Student: A tyrosine on a helix of Hahella TusB, a sulfurtransferase complex subunit, is the landmark of this site, and a nanobody is modelled against it.

The target is MVLHIFNKGIRHRELLKTCAELIGPDDSLLLIEDGVIWAKEHRENALIQGLLDAGVKVYALKEDLMARGIAAADAIAIADYAQFVELTERHPRSVSWF

The starting binder is QVKLQESGGGLVQPGESLTLSCAVSVRDPPPYPMGWYRQAPGKQREMVASITRAGVTNYLDSVKGRFTVSRDNTKNTVKLQMNSLKPEDTAIYYCNALVISEGGAEFYWGQGTQVTVSS

Co-folded model of the target and the binder:
Amino acid sequence: MVLHIFNKGIRHRELLKTCAELIGPDDSLLLIEDGVIWAKEHRENALIQGLLDAGVKVYALKEDLMARGIAAADAIAIADYAQFVELTERHPRSVSWF
Amino acid sequence: QVKLQESGGGLVQPGESLTLSCAVSVRDPPPYPMGWYRQAPGKQREMVASITRAGVTNYLDSVKGRFTVSRDNTKNTVKLQMNSLKPEDTAIYYCNALVISEGGAEFYWGQGTQVTVSS
């Protein structure tokens, strides 16, 4: 179980694609900073939808969503700062995609 | 090796103010995000305030309007200004920070600083 932390926005789709290719079914994805743009409901968001369809847990940081005025799609779990800390404690490893 | 050092705790009377400071020794990259927790005797540790690298803040409802978190990225420090202190704010205060390395990302915790508000 690995927690993947991703902070890049729409201009870094290729980095998200690489992340998505390496995520295992028991891993989680956490979107922070500009990365929360990927939590938005979007018909063409095939990378995130593909992860959700594979059963990957996808989270977005509440603080970053609020700062950017982004409403996360229903399937995206919203994690506040305290839950972010708990996620890193529950996963044996975390990997950053910055 | 990453170290977090809190300072500024002490004994104060209700209504007084304290400023807590947390210095984070990091090499590269700078820590993100940073926050303050507190733990009173017999209670669970609770988040008090957090601040992102871009300065976005969040607060525990019971401290909103009284506590202010700020950070100075050039010094890798975060501060918690605590105004209008109440006896229920008595706790050990811990800072934490997310540190990213080639081996992954992990939150590091300080040793804690005692804040006591006597009635």

How does it sit?

Tutor: Every structure and binding effect here is computed, not measured. Numbering runs sequentially along each chain, without an antibody scheme. Binder Pro33, Tyr37, Ser50, Asn96 and Phe107 surround that tyrosine, target Tyr81, while CDR3 reaches toward target Ser94 and Phe98. Each round mutates the template, the best binder so far.

Student: How would the binder fare with p.Pro33Asn and p.Thr52Ile?

Tutor: Likely far worse than the template. Pro33 in CDR1 rests on target Tyr81, and Thr52 in CDR2 grazes target Asp64. The variant has no reliable placement, perhaps because asparagine replaces a rigid, nonpolar ring.

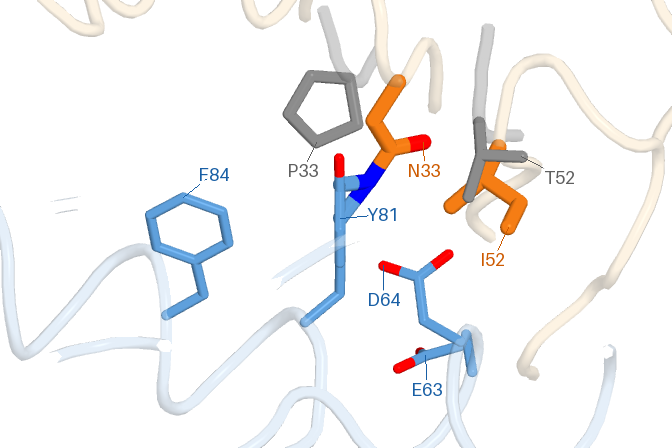
Here p.Thr52Ile and p.Pro33Asn appear with target Asp64 and Tyr81, old side chains gray, new ones orange and target residues blue. Dashes in these pictures mark polar contacts in a single prediction; some don't hold up in repeat predictions, and the text doesn't count them.

Student: Do p.Gly104Asn and p.Ala105Phe make a weaker binder?

Tutor: Yes, weaker by prediction. In CDR3, Gly104 brushes target Ser94 and Ala105 hydrogen-bonds to it through the backbone. The larger pair may crowd that approach, though its pose is uncertain.

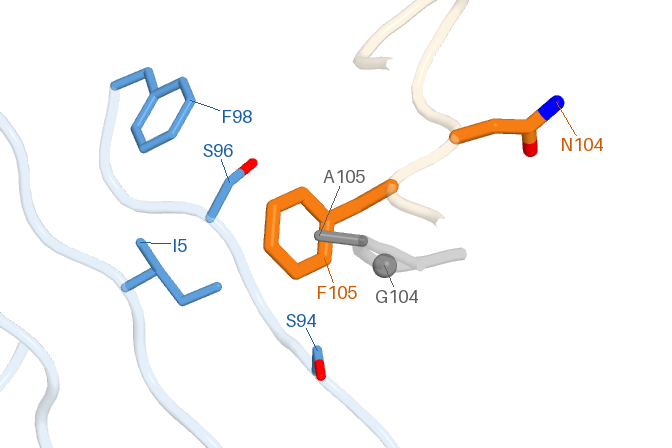
Mutations p.Ala105Phe and p.Gly104Asn with target Ser94, Ser96 and Phe98.

Student: What's the verdict on p.Pro33Gly with p.Ala105Leu?

Tutor: Unfavorable: much weaker predicted binding. No dependable pose emerges. Glycine has no side chain to lay against target Tyr81 and may loosen CDR1, but leucine's share cannot be separated.

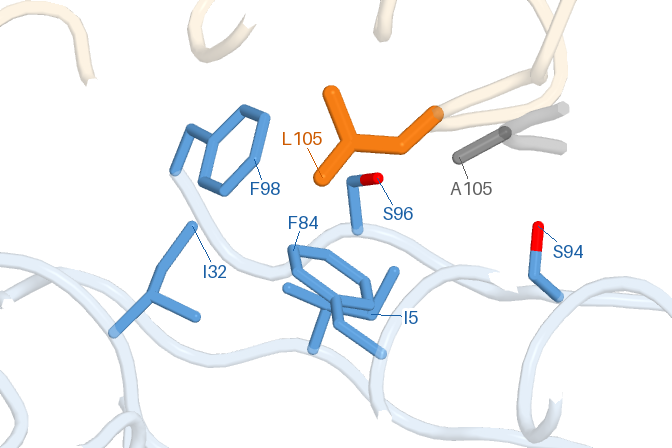
Mutation p.Ala105Leu with target Phe84, Ser94 and Phe98.

Student: Do p.Pro33Asp and p.Gly35Ser help or hurt?

Tutor: They are predicted to hurt badly, leaving the docking unresolved. Both original residues meet target Tyr81, Gly35 through a backbone hydrogen bond. Charge and extra bulk may be unwelcome beside that ring.

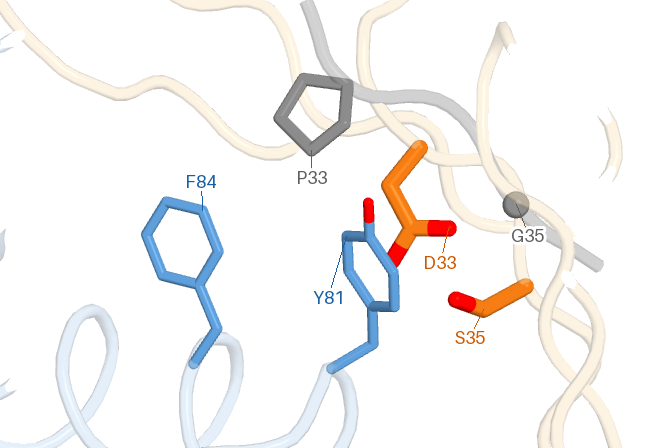
Mutations p.Pro33Asp and p.Gly35Ser with target Tyr81 and Phe84.

Student: How would p.Pro33Val with p.Ala105Thr compare?

Tutor: Likely far worse, with no trustworthy pose. The positions facing target Tyr81 and Ser94 change together, and keeping binder position 33 nonpolar is not enough here.

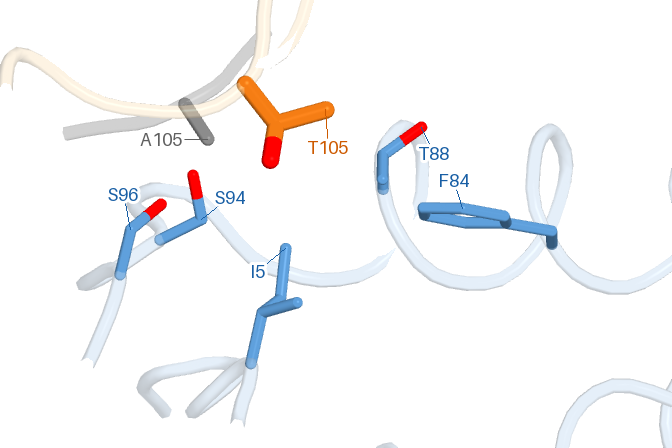
Mutation p.Ala105Thr with target Phe84, Thr88 and Ser94.

Student: Does p.Phe107Ile weaken binding?

Tutor: No, it is predicted to strengthen it. Phe107 in CDR3 lies against target Tyr81, Phe84, Val85 and Thr88. Isoleucine leaves the aromatics, keeps Val85 and Thr88 and reaches Glu89, while binder Leu98 gains target Val85. A compact branched chain may fit this helix face better. This becomes the template.

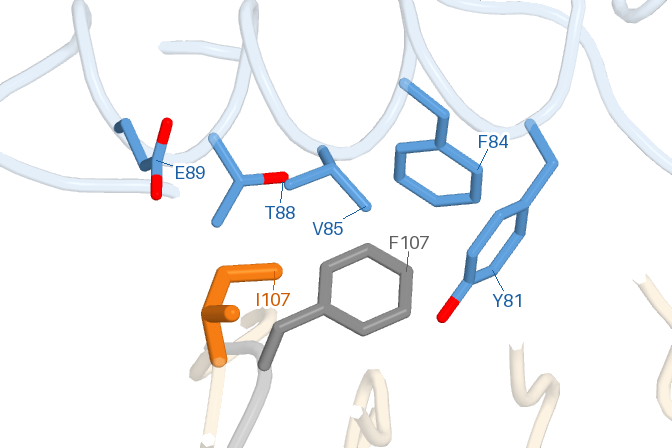
Mutation p.Phe107Ile with target Val85, Thr88 and Glu89.

Student: And the verdict on p.Pro30Arg with p.Gly104Thr?

Tutor: Unfavorable: far weaker in the model. Position 30 in CDR1 makes no lasting contact either way. Binder Thr104 and Gly103 gain backbone hydrogen bonds to target Ser96, while Ala105 loses its bond to target Ser94. That trade doesn't obviously explain so large a drop.

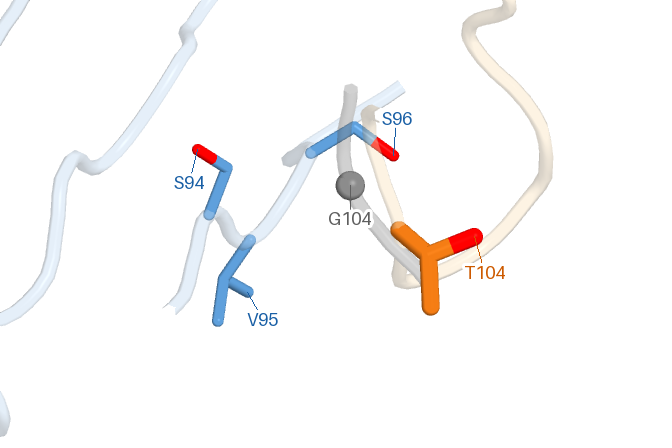
Mutation p.Gly104Thr with target Ser94, Val95 and Ser96.

Student: Do p.Pro33Thr and p.Gly104Ser help or hurt?

Tutor: They hurt, by prediction. Thr33 still meets target Tyr81, and Ser104 only skims target Ser96 and Phe98. The binder shifts, bringing its Tyr32 onto target Glu33 and Asp64, but its Met47, Asn58 and Leu98 lose packing on target Tyr81, Glu63 and Val85, respectively. Those losses may outweigh the gain.

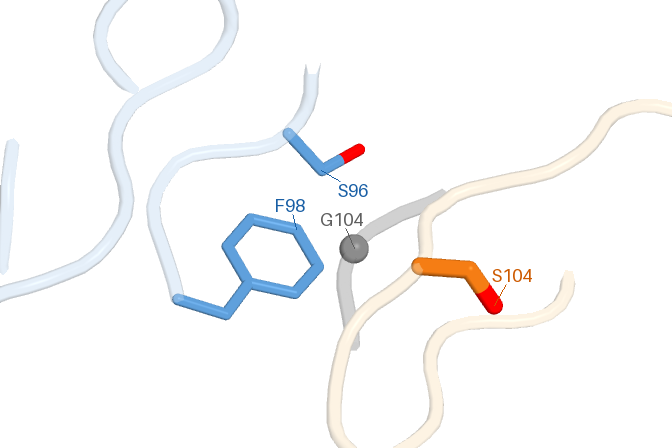
Mutation p.Gly104Ser with target Ser96 and Phe98, the old binder laid onto the new pose.

Student: How would the binder do carrying p.Pro30Arg and p.Leu98Ala?

Tutor: Likely better, and both are kept. Arg30 still has no steady partner. In CDR3, Ala98 gives up leucine's contacts with target Val85 and Thr88 but stays on Tyr81 and Phe84. Its backbone and Pro33's now hydrogen-bond to target Tyr81, and binder Ile100 reaches target Ile5 and Ile32, though some contacts with target Glu63 go. Less bulk may allow closer seating, but neither mutation is isolated.

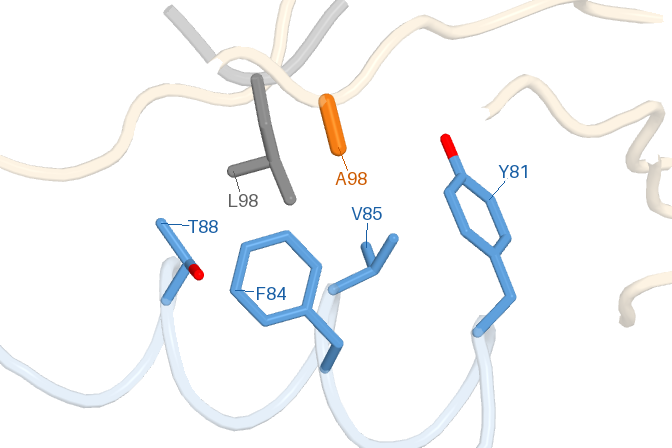
Mutation p.Leu98Ala with target Tyr81, Phe84, Val85 and Thr88.

Student: Is binding weaker with p.Arg53Asp, p.Asn58Asp, p.Gly104Ser and p.Ala105Ile?

Tutor: Yes, much weaker is the prediction, with no settled pose. In this template's CDR2, Arg53 forms a salt bridge with target Glu63 and Asn58 borders target Asp80, so the added acids could be repelled. The CDR3 changes might also disturb backbone bonds to target Ser94 and Ser96.

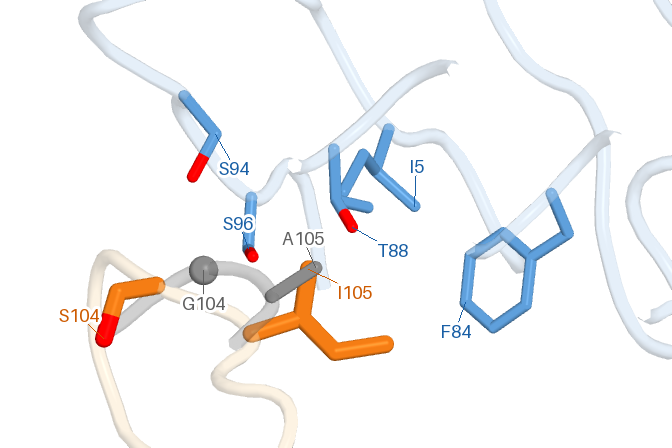
Mutations p.Ala105Ile and p.Gly104Ser with target Phe84, Ser94 and Ser96.

Student: What's the call on p.Gly35Tyr, p.Ala97Glu, p.Ile100Leu and p.Glu102Ser?

Tutor: Unfavorable: far weaker expected binding, without a credible pose. Gly35 and Ala97 lie beside target Tyr81, where large replacements may not fit. Ile100's packing on target Ile5, Ile32 and Phe84 is also at stake, while Glu102 only skirts target Ser96 and Phe98.

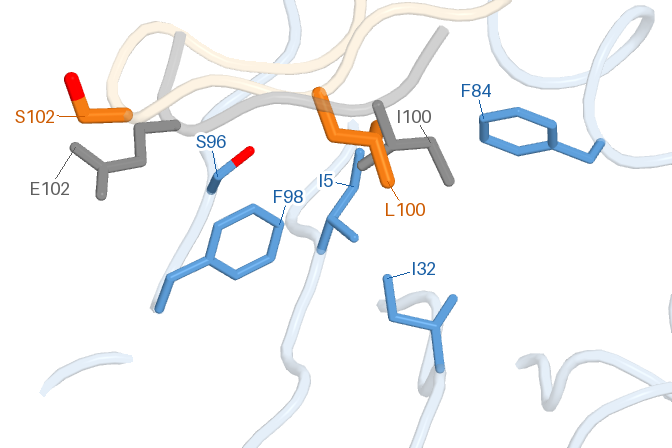
Mutations p.Ile100Leu and p.Glu102Ser with target Ile5, Ile32 and Phe98.

Student: Do p.Pro33Ile, p.Met34Leu, p.Gly104Thr and p.Ala105Leu help or hurt?

Tutor: They are predicted to help, and all carry forward. Ile33 packs on target Tyr81 without proline's backbone bond, Leu34 loses methionine's faint touch there, and Thr104 drops the bond to target Ser96. Leu105 trades the bond to target Ser94 for packing on Phe98 alongside Phe84. The pose shifts: binder Tyr32 gains target Ile32, Glu33 and Asp64, while binder Ile100 leaves target Ile5 and Ile32. Leucine plausibly suits those aromatic rings, yet Leu105 and Thr104 each appeared in losing variants, so context seems to matter.

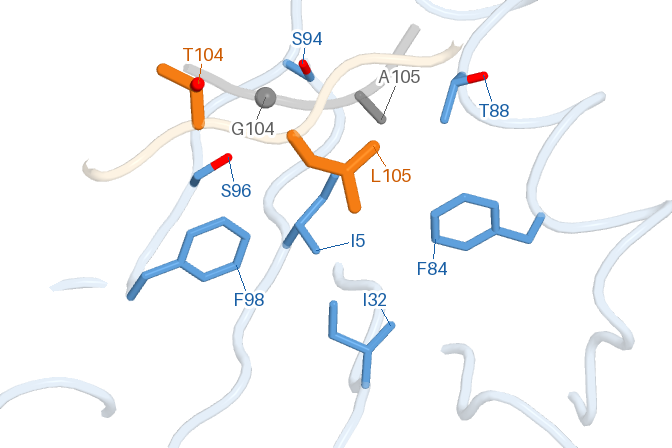
Mutations p.Ala105Leu and p.Gly104Thr with target Phe84, Ser96 and Phe98.

Student: How would p.Ile33Leu with p.Ala98Val fare?

Tutor: Likely far worse. Both template residues press on target Tyr81, and the variant finds no convincing placement. Altered branching or added bulk may spoil a close fit.

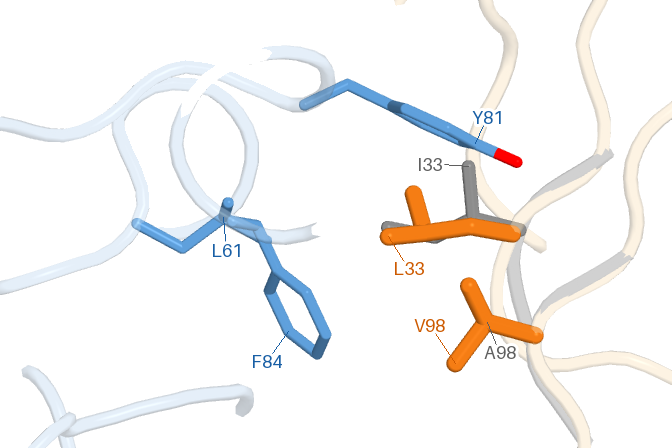
Mutations p.Ile33Leu and p.Ala98Val with target Tyr81 and Phe84.

Student: Would p.Arg53Asp with p.Ala54Leu bind more weakly?

Tutor: No, more strongly in the model, making this the template. Arg53's salt bridge, by now with target Glu33, gives way to like charges close together. Neighboring Leu54 just reaches target Ala67 and Arg68, where alanine made no steady contact. These contacts don't explain the gain.

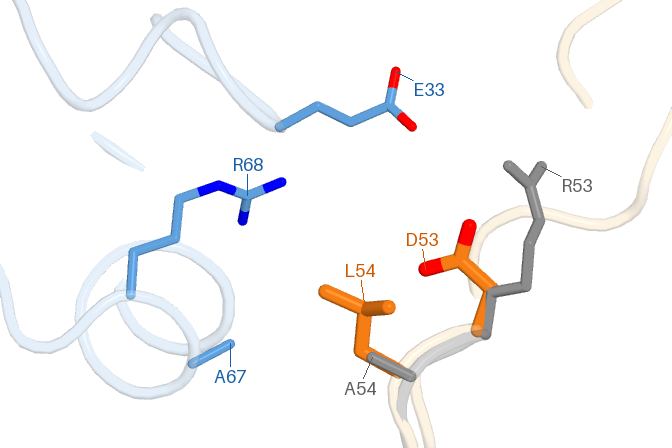
Mutations p.Arg53Asp and p.Ala54Leu with target Glu33, Ala67 and Arg68.

Student: Your verdict on p.Tyr32Asn, p.Ile33Leu, p.Gly103Leu and p.Leu105Glu?

Tutor: Unfavorable: much weaker computed binding, and an undetermined pose. Asparagine may be too short to replace Tyr32's packing and its hydrogen bond to target Asp64, and glutamate brings charge toward target Phe84 and Phe98. Ile33, on target Tyr81, and Gly103, near target Ser96, change too, so the cause is unclear.

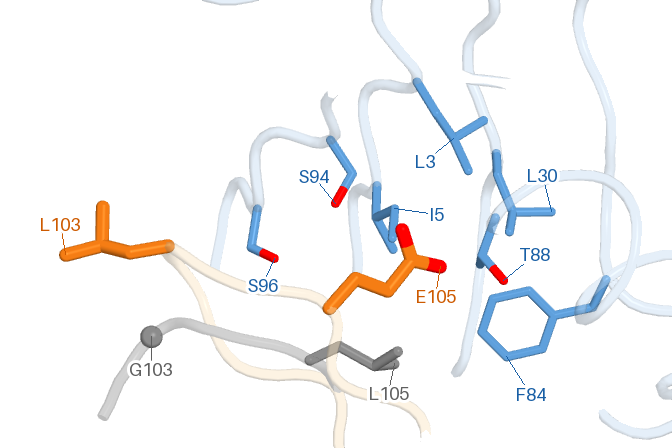
Mutations p.Leu105Glu and p.Gly103Leu with target Phe84 and Ser96, the variant laid onto the earlier pose.

Student: Do p.Ser50Leu and p.Leu105Asp help or hurt?

Tutor: They are expected to hurt greatly, and no firm pose remains. Ser50 in CDR2 sits against target Tyr81, where leucine could clash. Aspartate would be a poor substitute for Leu105 against the target's phenylalanines.

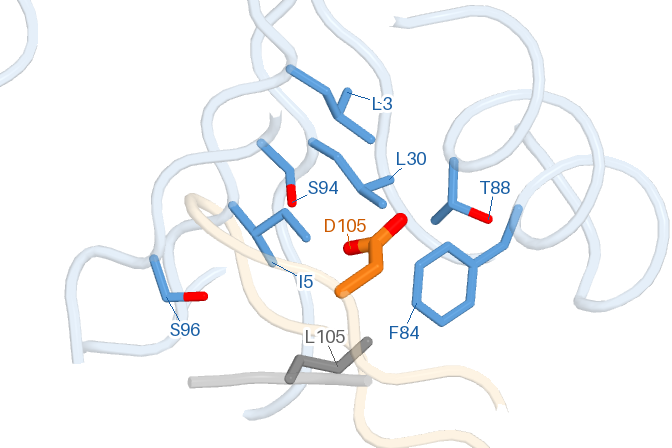
Mutation p.Leu105Asp with target Phe84 and Ser96, the variant laid onto the earlier pose.

Student: How would p.Ser50Leu fare with p.Leu105His?

Tutor: Likely far worse than the template, again with doubtful docking. The recurring Leu50 may crowd target Tyr81, but histidine is also more polar than Leu105, so either could be responsible.

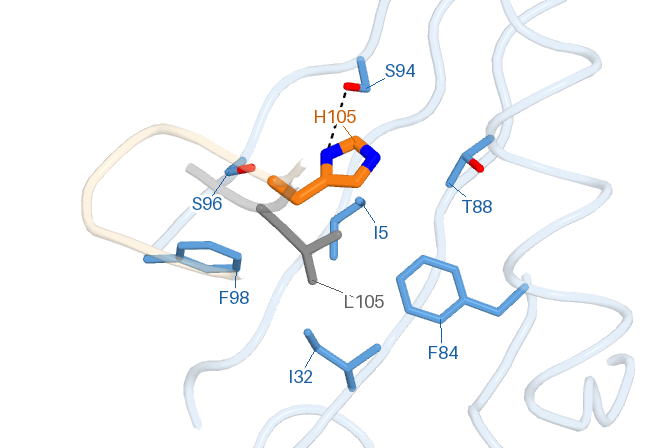
Mutation p.Leu105His with target Phe84, Ser96 and Phe98.

Student: Do p.Ile33Trp and p.Ile107Tyr give a weaker binder?

Tutor: Yes, a far weaker one by prediction, which can't be placed reliably. Large rings may overfill the spaces where the isoleucines meet target Tyr81 and Thr88, consistent with isoleucine's earlier advantage over Phe107.

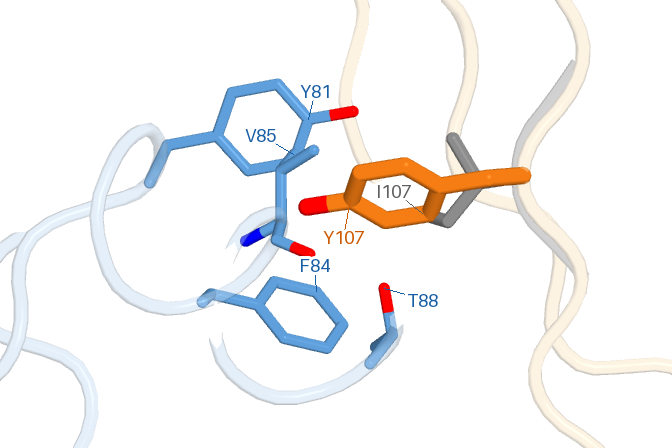
Mutation p.Ile107Tyr with target Val85 and Thr88, the variant laid onto the earlier pose.

Student: What's the verdict on p.Ile33Phe with p.Ser50Thr?

Tutor: Unfavorable: weaker predicted binding. Both still meet target Tyr81, and Phe33 adds target Leu61 and Glu63. Binder Ile107 gains target Val85 as Trp109 loses it. Crowding may be the cost, though the contacts don't establish that.

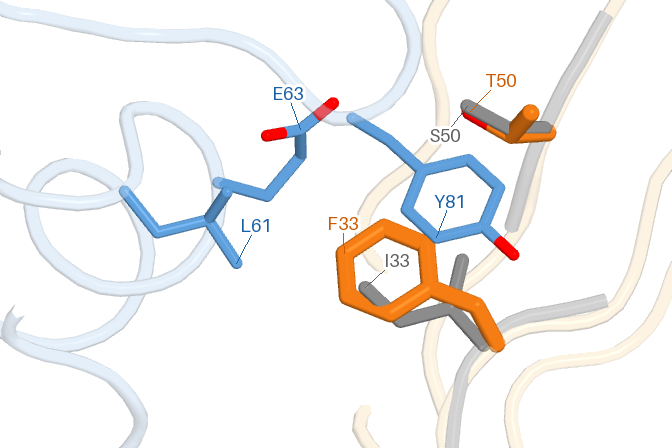
Mutations p.Ile33Phe and p.Ser50Thr with target Leu61, Glu63 and Tyr81.

Student: Which design comes out best?

Tutor: The template combining p.Pro30Arg, p.Pro33Ile, p.Met34Leu, p.Arg53Asp, p.Ala54Leu, p.Leu98Ala, p.Gly104Thr, p.Ala105Leu and p.Phe107Ile. It is predicted to bind far better than the start, with a confidently modelled interface.

Its sequence is QVKLQESGGGLVQPGESLTLSCAVSVRDPRPYILGWYRQAPGKQREMVASITDLGVTNYLDSVKGRFTVSRDNTKNTVKLQMNSLKPEDTAIYYCNAAVISEGTLEIYWGQGTQVTVSS

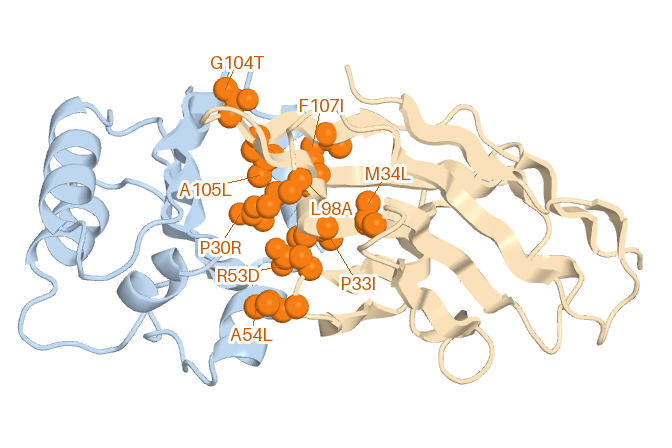
The final complex, with the target pale blue, the binder pale orange and side chains differing from the start as orange spheres.

Student: So what does this target want?

Tutor: The predictions favor a snug enclosure for target Tyr81: Ile33, small Ser50 and Ala98, and hydrogen-bonding Asn96 on the binder. They favor aliphatic CDR3 side chains, with Ile100 on target Phe98, Leu105 on target Phe84 and Phe98, and Ile107 on target Thr88. Leu105's backbone also bonds to target Ser96, and framework Trp109 covers target Val85.

The acidic rim takes polar partners: binder Tyr32 and Asn58 hydrogen-bond to target Asp64 and Asp80, while binder Arg30 and Arg45 form salt bridges with target Glu33 and Glu89.

The predictions disfavor extra bulk at binder positions 35, 50 and 98, aromatics at 33 and 107, and acids or histidine at 105. Only p.Phe107Ile appears alone, so the other preferences are inferred from combinations.